Target, a DUF1488 domain-containing protein from Burkholderiales: MKPAAFYDLSSGTIRFWVLVDEQFVGASVRRESLHYRYSPHNTNDDPLQTFQAHTEELEGIVRRRIASGSREPVMLRDHDLMAG

Starting antibody Fv: VH: DVQLQESGPGLVKPSQSLSLTCTVTGYSITNLAAWNWIRQFPGNELEWMGYITFDGVIEYNPSLKSRISITRDTSKNQFFLQLNPVTTEDTATYYCARGGQRGTRKKYWGQGTLVTVSA VL: DIKMTQSPSLMSASPGEKVTMTCSASSSVDEIYWYQQKPRSSPKPWIYLTDNLYSGVPARFSGSGSGTSYSLTISSMEAEDAATYYCQQNTFPPRTFGAGTKLEIK

In silico complex, binder last:
Amino acid sequence: MKPAAFYDLSSGTIRFWVLVDEQFVGASVRRESLHYRYSPHNTNDDPLQTFQAHTEELEGIVRRRIASGSREPVMLRDHDLMAG
Amino acid sequence: DVQLQESGPGLVKPSQSLSLTCTVTGYSITNLAAWNWIRQFPGNELEWMGYITFDGVIEYNPSLKSRISITRDTSKNQFFLQLNPVTTEDTATYYCARGGQRGTRKKYWGQGTLVTVSA
Amino acid sequence: DIKMTQSPSLMSASPGEKVTMTCSASSSVDEIYWYQQKPRSSPKPWIYLTDNLYSGVPARFSGSGSGTSYSLTISSMEAEDAATYYCQQNTFPPRTFGAGTKLEIK
């Protein structure tokens, strides 16, 4: 059963899980990273809503980090969001 | 077992195009992995050139960005390197390699192919 | 680009000696990778994520470090360990390698 994504106030990150080869991989992304990538002009953006609007892209990034041998859990970096 | 094998011309003239093929057996290139090109110069310096992922996303070394193209043919289970134009400074042994997946999984390198760029 | 500096460039060790070689990054990275290369062979993955041995790598090898300073250690040198060792980072693009440390048996 896939855990629901949530905003972790103490770390300032969205925590989420990605299905990879029939196993869930834990991941995180900082609220600031989501803001600057997706909503840089919105002073009232909600990081969880921003995450949910871009879930497919963010999950793809996690899969590519795993394909490159990343440590788990996968902590997304700003340049992961800017790659392309 | 997974095997990677580089192939292509060993001699290329300056200003021409270098084209190499990596043939992969024992693992589909559309399964989770990153498919890399790496070269080693005569002084043994290693340079990562770029990769193409299992889902077709490409990343290049910025030092090569204007000259490099990495592509694949999933029906032949192959991926390709093109470097154009080349100079004598591109003389190197060229390797294809599968990137690691899920921490402990084996990375595989091909045996390498020497490409000499000479008039 | 993150420059990876390996030291020493060349070293020798007798059988049974402890060997330590270093890899320094020009800016802090999250982890590094080590490769072993013997003449006329491709580089072999050796250590991943700073301190994890790939399958088949002898237990006498270990890796350590953080930030800008990393090392590879052989607890007791064996003749088969004579090779060139390269470090690599992939925290920041482009991925970069050190120039290598050549380890010879005395």

The site centred on the target's helical stretch from Arg63 to Ser68 and the following loop, Gly69 to Glu72. Binder residues carry H: or L: for the heavy or light chain, target residues have no prefix, and numbering is sequential along each chain.

At the start, CDR-H2 gathered around Arg64, H:Leu32 lay against the helix, and H:Arg102 in CDR-H3 paired with Glu72. The light chain met Arg71 through L:Glu31 and L:Leu49, while CDR-L3 reached Ser68, Arg77 and His79. Every structure and binding outcome here was computed, and none was measured.

## Mutant 1: H:Q101R

H:Q101R was predicted to be favorable for binding. The glutamine in CDR-H3 had only brushed Ile66 and Ala67, whereas arginine formed salt bridges with Asp21 and Glu72 and packed against Ile66. H:Gly100 also gained a backbone hydrogen bond with Ala67, although neighbouring H:Arg102 gave up its contacts with Ile66 and Glu72. Position 101 was probably a good place from which to bring a positive charge to these acids. This mutant became the running best.

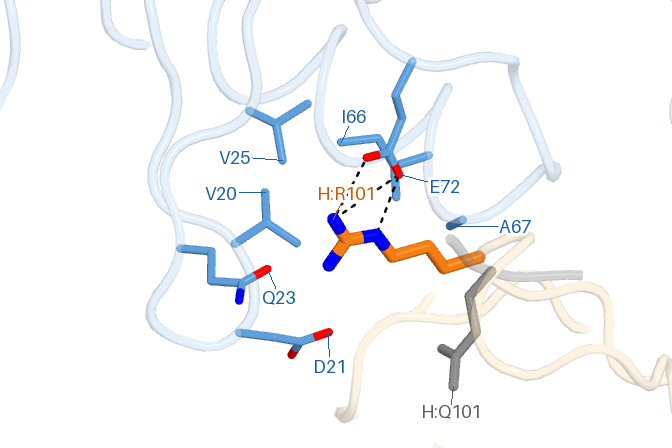
H:Q101R near Asp21, Ile66 and Glu72, with the old side chain gray, the new one orange and target residues blue. Each close-up shows one of several predicted models, with close polar atoms joined by dashes; the discussion ignores those that don't recur across predictions.

## Mutant 2: H:T53G

H:T53G seemed to hurt predicted binding badly and was dropped. The threonine in CDR-H2 had rested against Arg64, and glycine made no lasting contact. Besides removing that packing surface, glycine may have loosened the loop that cradled the arginine.

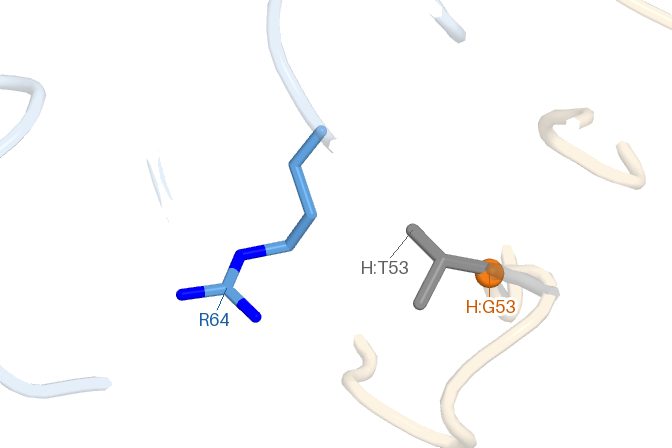
H:T53G beside target Arg64.

## Mutant 3: H:D55Q, H:G100F, H:R101Q, L:F92L

This combination gave a large loss in computed affinity and was discarded. No reliable pose emerged, so the new contacts were unknown. The glutamines removed the charges that had paired H:Asp55 with Arg64 and H:Arg101 with Asp21 and Glu72, a plausible cost. However, H:Gly100 had bonded to the Ala67 backbone and L:Phe92 had touched His79, so the blame could not be placed on one mutation.

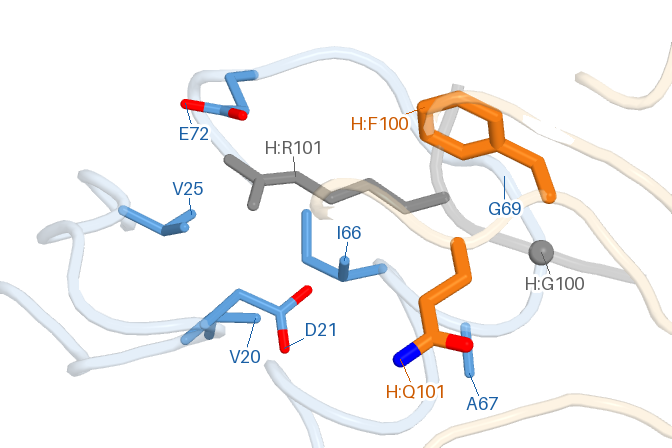
H:R101Q and H:G100F with Asp21, Ile66, Ala67 and Glu72.

## Mutant 4: L:L49M

L:L49M was strongly unfavorable for modelled binding, and leucine stayed. In CDR-L2 it had packed against Arg71 and hydrogen-bonded to it through the backbone, while methionine held no steady contact. The interface shifted elsewhere too, losing hydrogen bonds to Ala67, Gly69 and His79 while gaining contacts around Ser68 to Ser70. A flexible, unbranched side chain apparently supported the pose less well, despite being similarly hydrophobic.

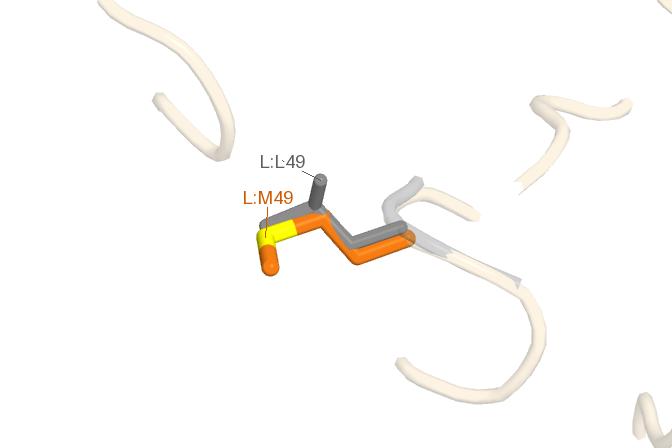
L:L49M, with the old binder laid onto the new pose and no target residue near enough to draw.

## Mutant 5: H:D55E

H:D55E appeared to damage predicted binding severely and was not kept. Aspartate had both packed against Arg64 and formed a salt bridge with it. Glutamate retained the charge and added a methylene, yet the complex could no longer be placed with confidence. This suggested that reach mattered as well as charge, though there were no new contacts to confirm it.

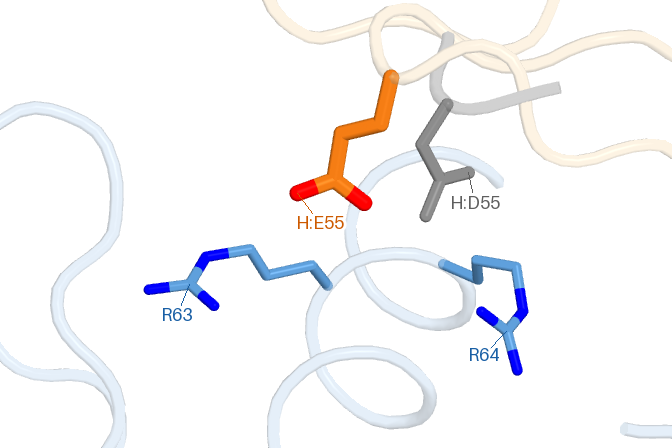
H:D55E beside Arg63 and Arg64.

## Mutant 6: H:R101Y

Against the running best, H:R101Y showed a loss in predicted affinity. Tyrosine hydrogen-bonded to Asp21 but lacked arginine's salt bridges and its packing on Ile66, and the H:Gly100 bond to Ala67 disappeared. H:Arg102 resumed its pairing with Glu72, seemingly without making up the difference. A neutral donor looked a poor substitute for a cation here, and arginine was retained.

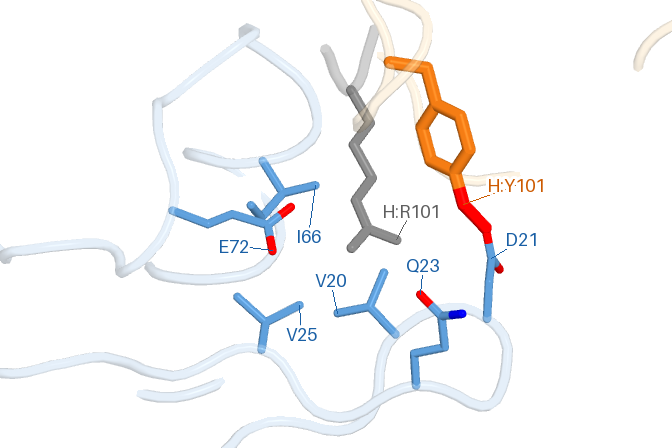
H:R101Y with Asp21, Gln23, Ile66 and Glu72.

## Mutant 7: H:Y51R, H:V57F, H:G99A, H:R102Y

Together these mutations were favorable for predicted binding. H:Phe57 kept valine's contact with Arg64 and extended to Gly84. H:Ala99 packed against Ser68, where glycine had only grazed Ala67, and H:Tyr102 settled against Glu72, replacing an arginine that by then only skimmed the loop. Position 51 remained marginal to Ser68.

H:Ala34 also gained a backbone hydrogen bond with Ala67, while L:Arg95 lost its bond to Ser68 and H:Leu32 left Ile66. Closer packing was a reasonable explanation, but no mutation was tested alone. All four entered the running best.

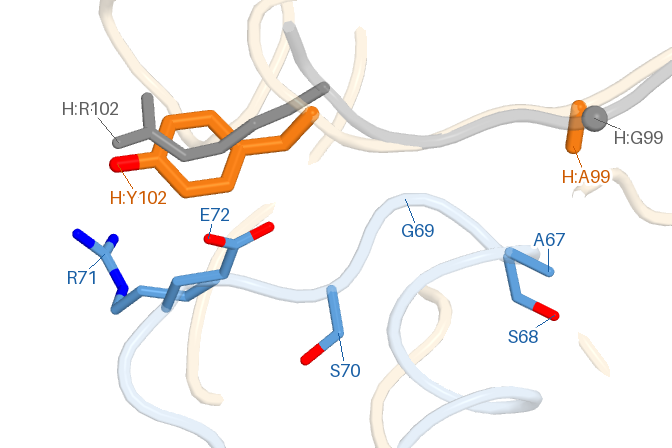
H:R102Y and H:G99A along the target stretch from Ala67 to Glu72.

## Mutant 8: L:Y33L

L:Y33L seemed to help modelled binding and was carried forward. Tyrosine in CDR-L1 had hydrogen-bonded to the Gly69 backbone, whereas leucine had no stable target contact. H:Ala34 gained packing against Ser68, and H:Tyr102 lost its contact with Glu72. These changes did not clearly explain the gain, although a smaller residue may have let the target sit more comfortably.

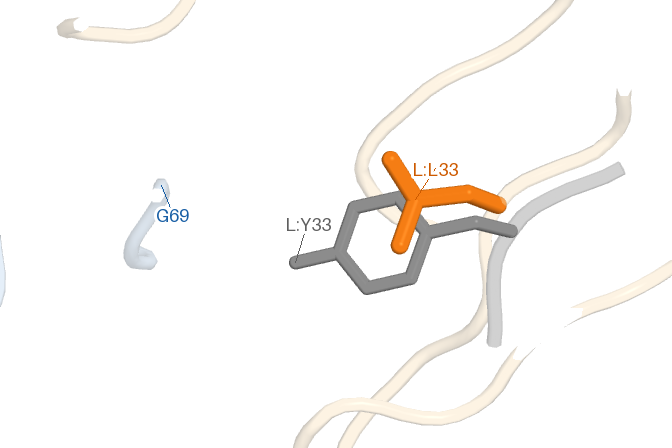
L:Y33L near Gly69.

## Mutant 9: H:R101K, L:L49G, L:N90F, L:F92M

This set produced a loss in computed affinity and was set aside. Lysine still lay against Ile66, but the salt bridges to Asp21 and Glu72 and the backbone bond with Ile66 were gone, as was the bridge that H:Arg105 had been making to Asp21. L:Gly49 exchanged packing on Arg71 for a backbone hydrogen bond, L:Phe90 exchanged a hydrogen bond to Gly69 for packing, and L:Met92 made firmer contact with His79. Lysine may have lacked the breadth of arginine's guanidinium group, but the other mutations could also have contributed.

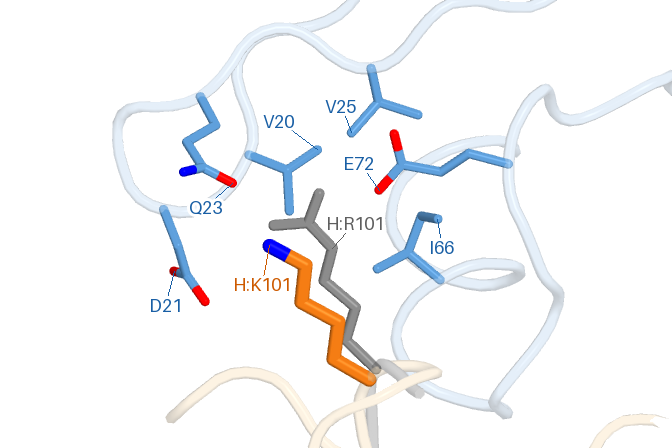
H:R101K with Asp21, Ile66 and Glu72.

## Mutant 10: H:F57S, H:R101Y, H:R105P, L:T50A

These mutations were predicted to be highly unfavorable for binding, and none was kept. There was no trustworthy pose to inspect. The set removed the arginines facing Asp21 and the ring that had covered Arg64 and Gly84, and it put a proline into CDR-H3. L:Thr50 had held no steady contact. H:R101Y had already done poorly alone, so it probably accounted for part of the loss.

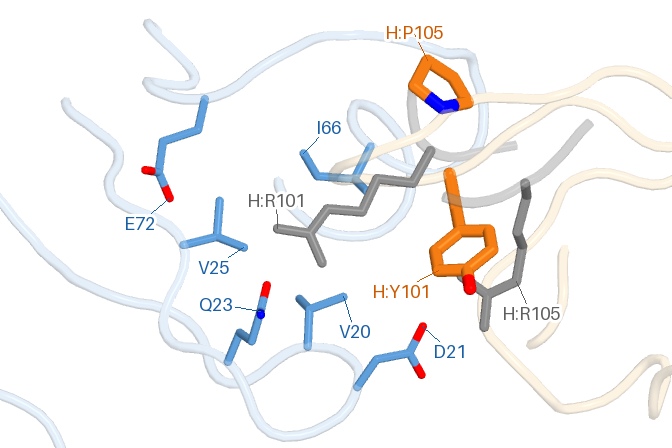
H:R101Y and H:R105P near Asp21, Ile66 and Glu72.

## Mutant 11: L:P93F

L:P93F seemed not to matter for predicted binding. Proline in CDR-L3 had leaned on His79, and phenylalanine found no lasting partner. That packing was therefore probably a minor contribution. With nothing gained, the running best kept proline.

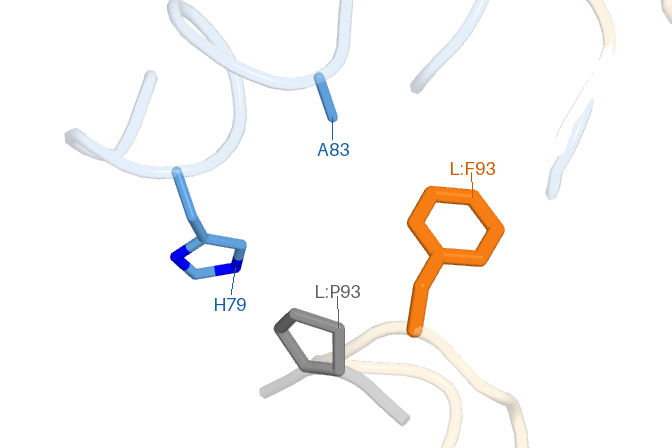
L:P93F near His79 and Ala83.

## Mutant 12: L:T91K

L:T91K gave essentially no change in computed affinity, so threonine stayed. The backbone hydrogen bond to Arg77 survived, while that to His79 was lost. This position bound through its main chain, which may explain why it tolerated such a different side chain.

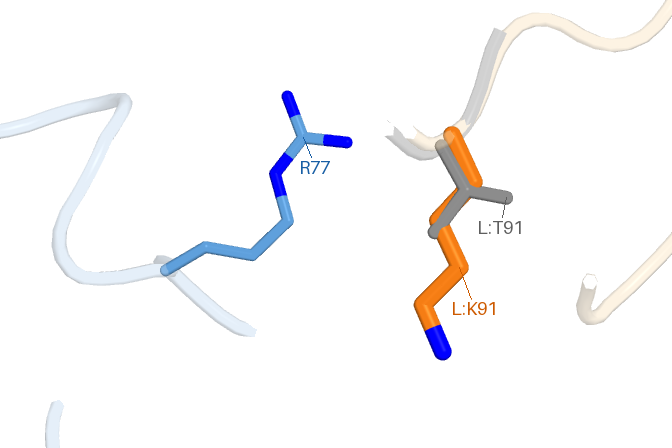
L:T91K beside Arg77.

## Mutant 13: H:F57V, H:G100Y, H:Y102S, L:N90Q

This group was unfavorable for modelled binding and was not adopted. H:Val57 held Arg64 but no longer reached Gly84, and L:Gln90 lost asparagine's hydrogen bonds to Gly69 and Arg77. H:Tyr100 preserved the backbone bond with Ala67, while H:Ser102 hydrogen-bonded to Gly69 but gave up Ser70. Elsewhere, H:Ala34 came away from Ala67 and Ser68, and H:Arg105 from Asp21. The cost may have been spread over several of these losses.

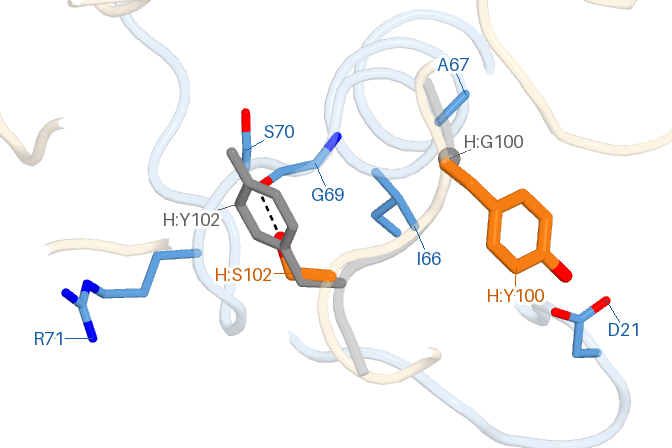
H:G100Y and H:Y102S with Ala67, Gly69 and Ser70.

## Mutant 14: H:D55E

H:D55E, now in the updated running best, again seemed to hurt predicted binding, though less severely. This time glutamate visibly kept the salt bridge to Arg64, but both it and H:Phe54 lost their packing against that residue. The longer side chain probably preserved the charge pairing at the expense of a close fit. Aspartate remained.

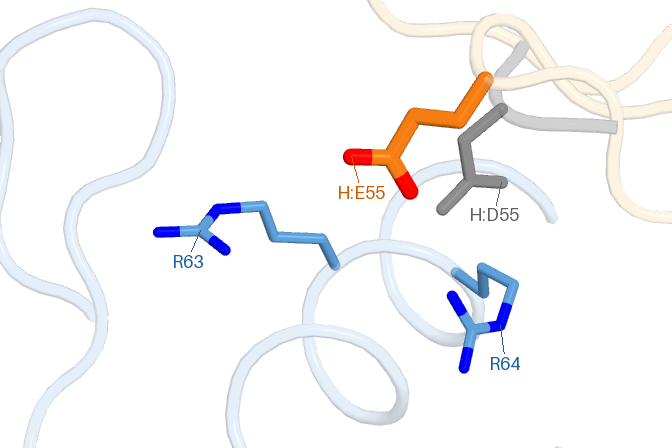
H:D55E with target Arg63 and Arg64.

## Mutant 15: H:R105L, L:L49N, L:T91I, L:P93L

These mutations brought a large loss in predicted affinity and were discarded. H:Leu105 could not replace the salt bridge to Asp21, L:Asn49 hydrogen-bonded to Arg71 instead of packing against it, and H:Arg101 lost its backbone bond with Ile66. L:Ile91 kept its main-chain bonds, while L:Leu93 left His79. Since positions 91 and 93 had tolerated other substitutions, H:R105L and L:L49N were the likelier causes, although neither was isolated.

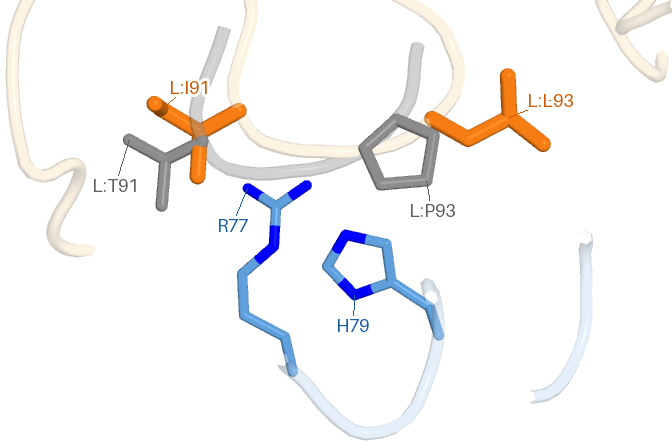
L:T91I and L:P93L near Arg77 and His79.

## Mutant 16: H:D55Y

H:D55Y was strongly unfavorable for computed binding and was rejected. Tyrosine removed the negative charge facing Arg64 and added a bulky ring where even glutamate had fitted poorly. Either could have mattered, but the pose was too uncertain to tell.

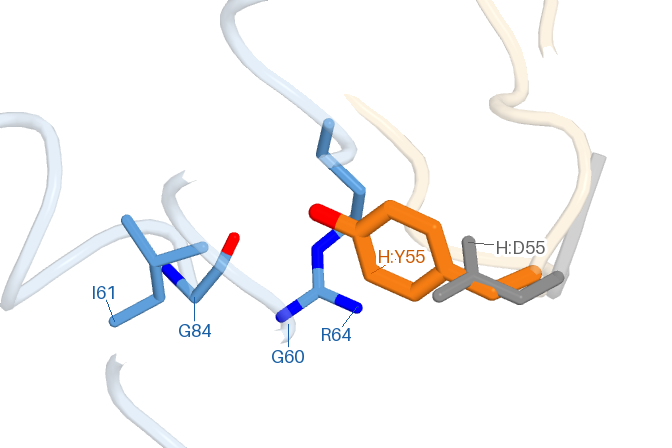
H:D55Y laid onto the earlier design's pose, with Gly60, Ile61, Arg64 and Gly84.

## The overall best and its lessons

The overall best was mutant 8: VH: DVQLQESGPGLVKPSQSLSLTCTVTGYSITNLAAWNWIRQFPGNELEWMGRITFDGFIEYNPSLKSRISITRDTSKNQFFLQLNPVTTEDTATYYCARAGRYGTRKKYWGQGTLVTVSA VL: DIKMTQSPSLMSASPGEKVTMTCSASSSVDEILWYQQKPRSSPKPWIYLTDNLYSGVPARFSGSGSGTSYSLTISSMEAEDAATYYCQQNTFPPRTFGAGTKLEIK

It carried H:Y51R, H:V57F, H:G99A, H:Q101R, H:R102Y and L:Y33L. Its predicted binding was far better than that of the starting design, and its interface was modelled with confidence.

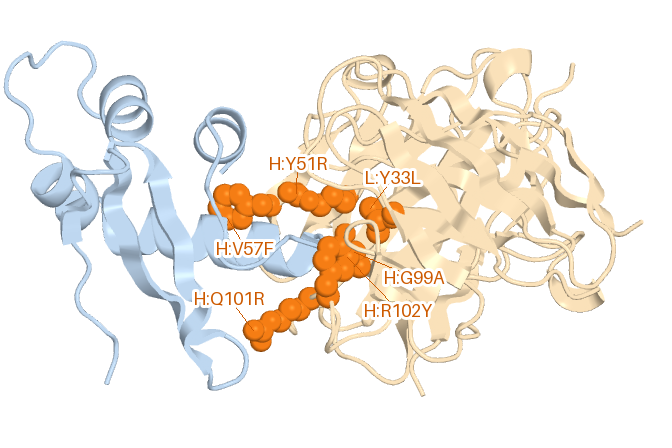
The whole final complex, with the target pale blue, the binder pale orange and side chains that differ from the start as orange spheres.

The predictions favored complementary charges with a close fit. The acidic patch of Asp21 and Glu72 was best served by H:Arg101, which outdid glutamine and tyrosine, with H:Arg105 also pairing with Asp21. Arg64 called for the short acid H:Asp55, surrounded by packing from H:Thr53, H:Phe54 and H:Phe57. Arg71 was best met by the branched, hydrophobic L:Leu49, alongside the charge of L:Glu31.

Between these anchors, the favored design placed small residues, H:Ala34, H:Ala99 and H:Gly100, against Ala67 and Ser68, with H:Tyr102 and L:Asn90 at Gly69, though none was tested alone. Leucine was preferred to tyrosine at L:33 despite the lost hydrogen bond, and L:91 and L:93 each accepted a substitution without benefit.

The predictions argued against removing the charge at H:101, lengthening or neutralizing H:Asp55, and stripping the side chain from H:Thr53. Even conservative swaps at the anchors, aspartate to glutamate at H:55 and leucine to methionine at L:49, were expected to weaken binding.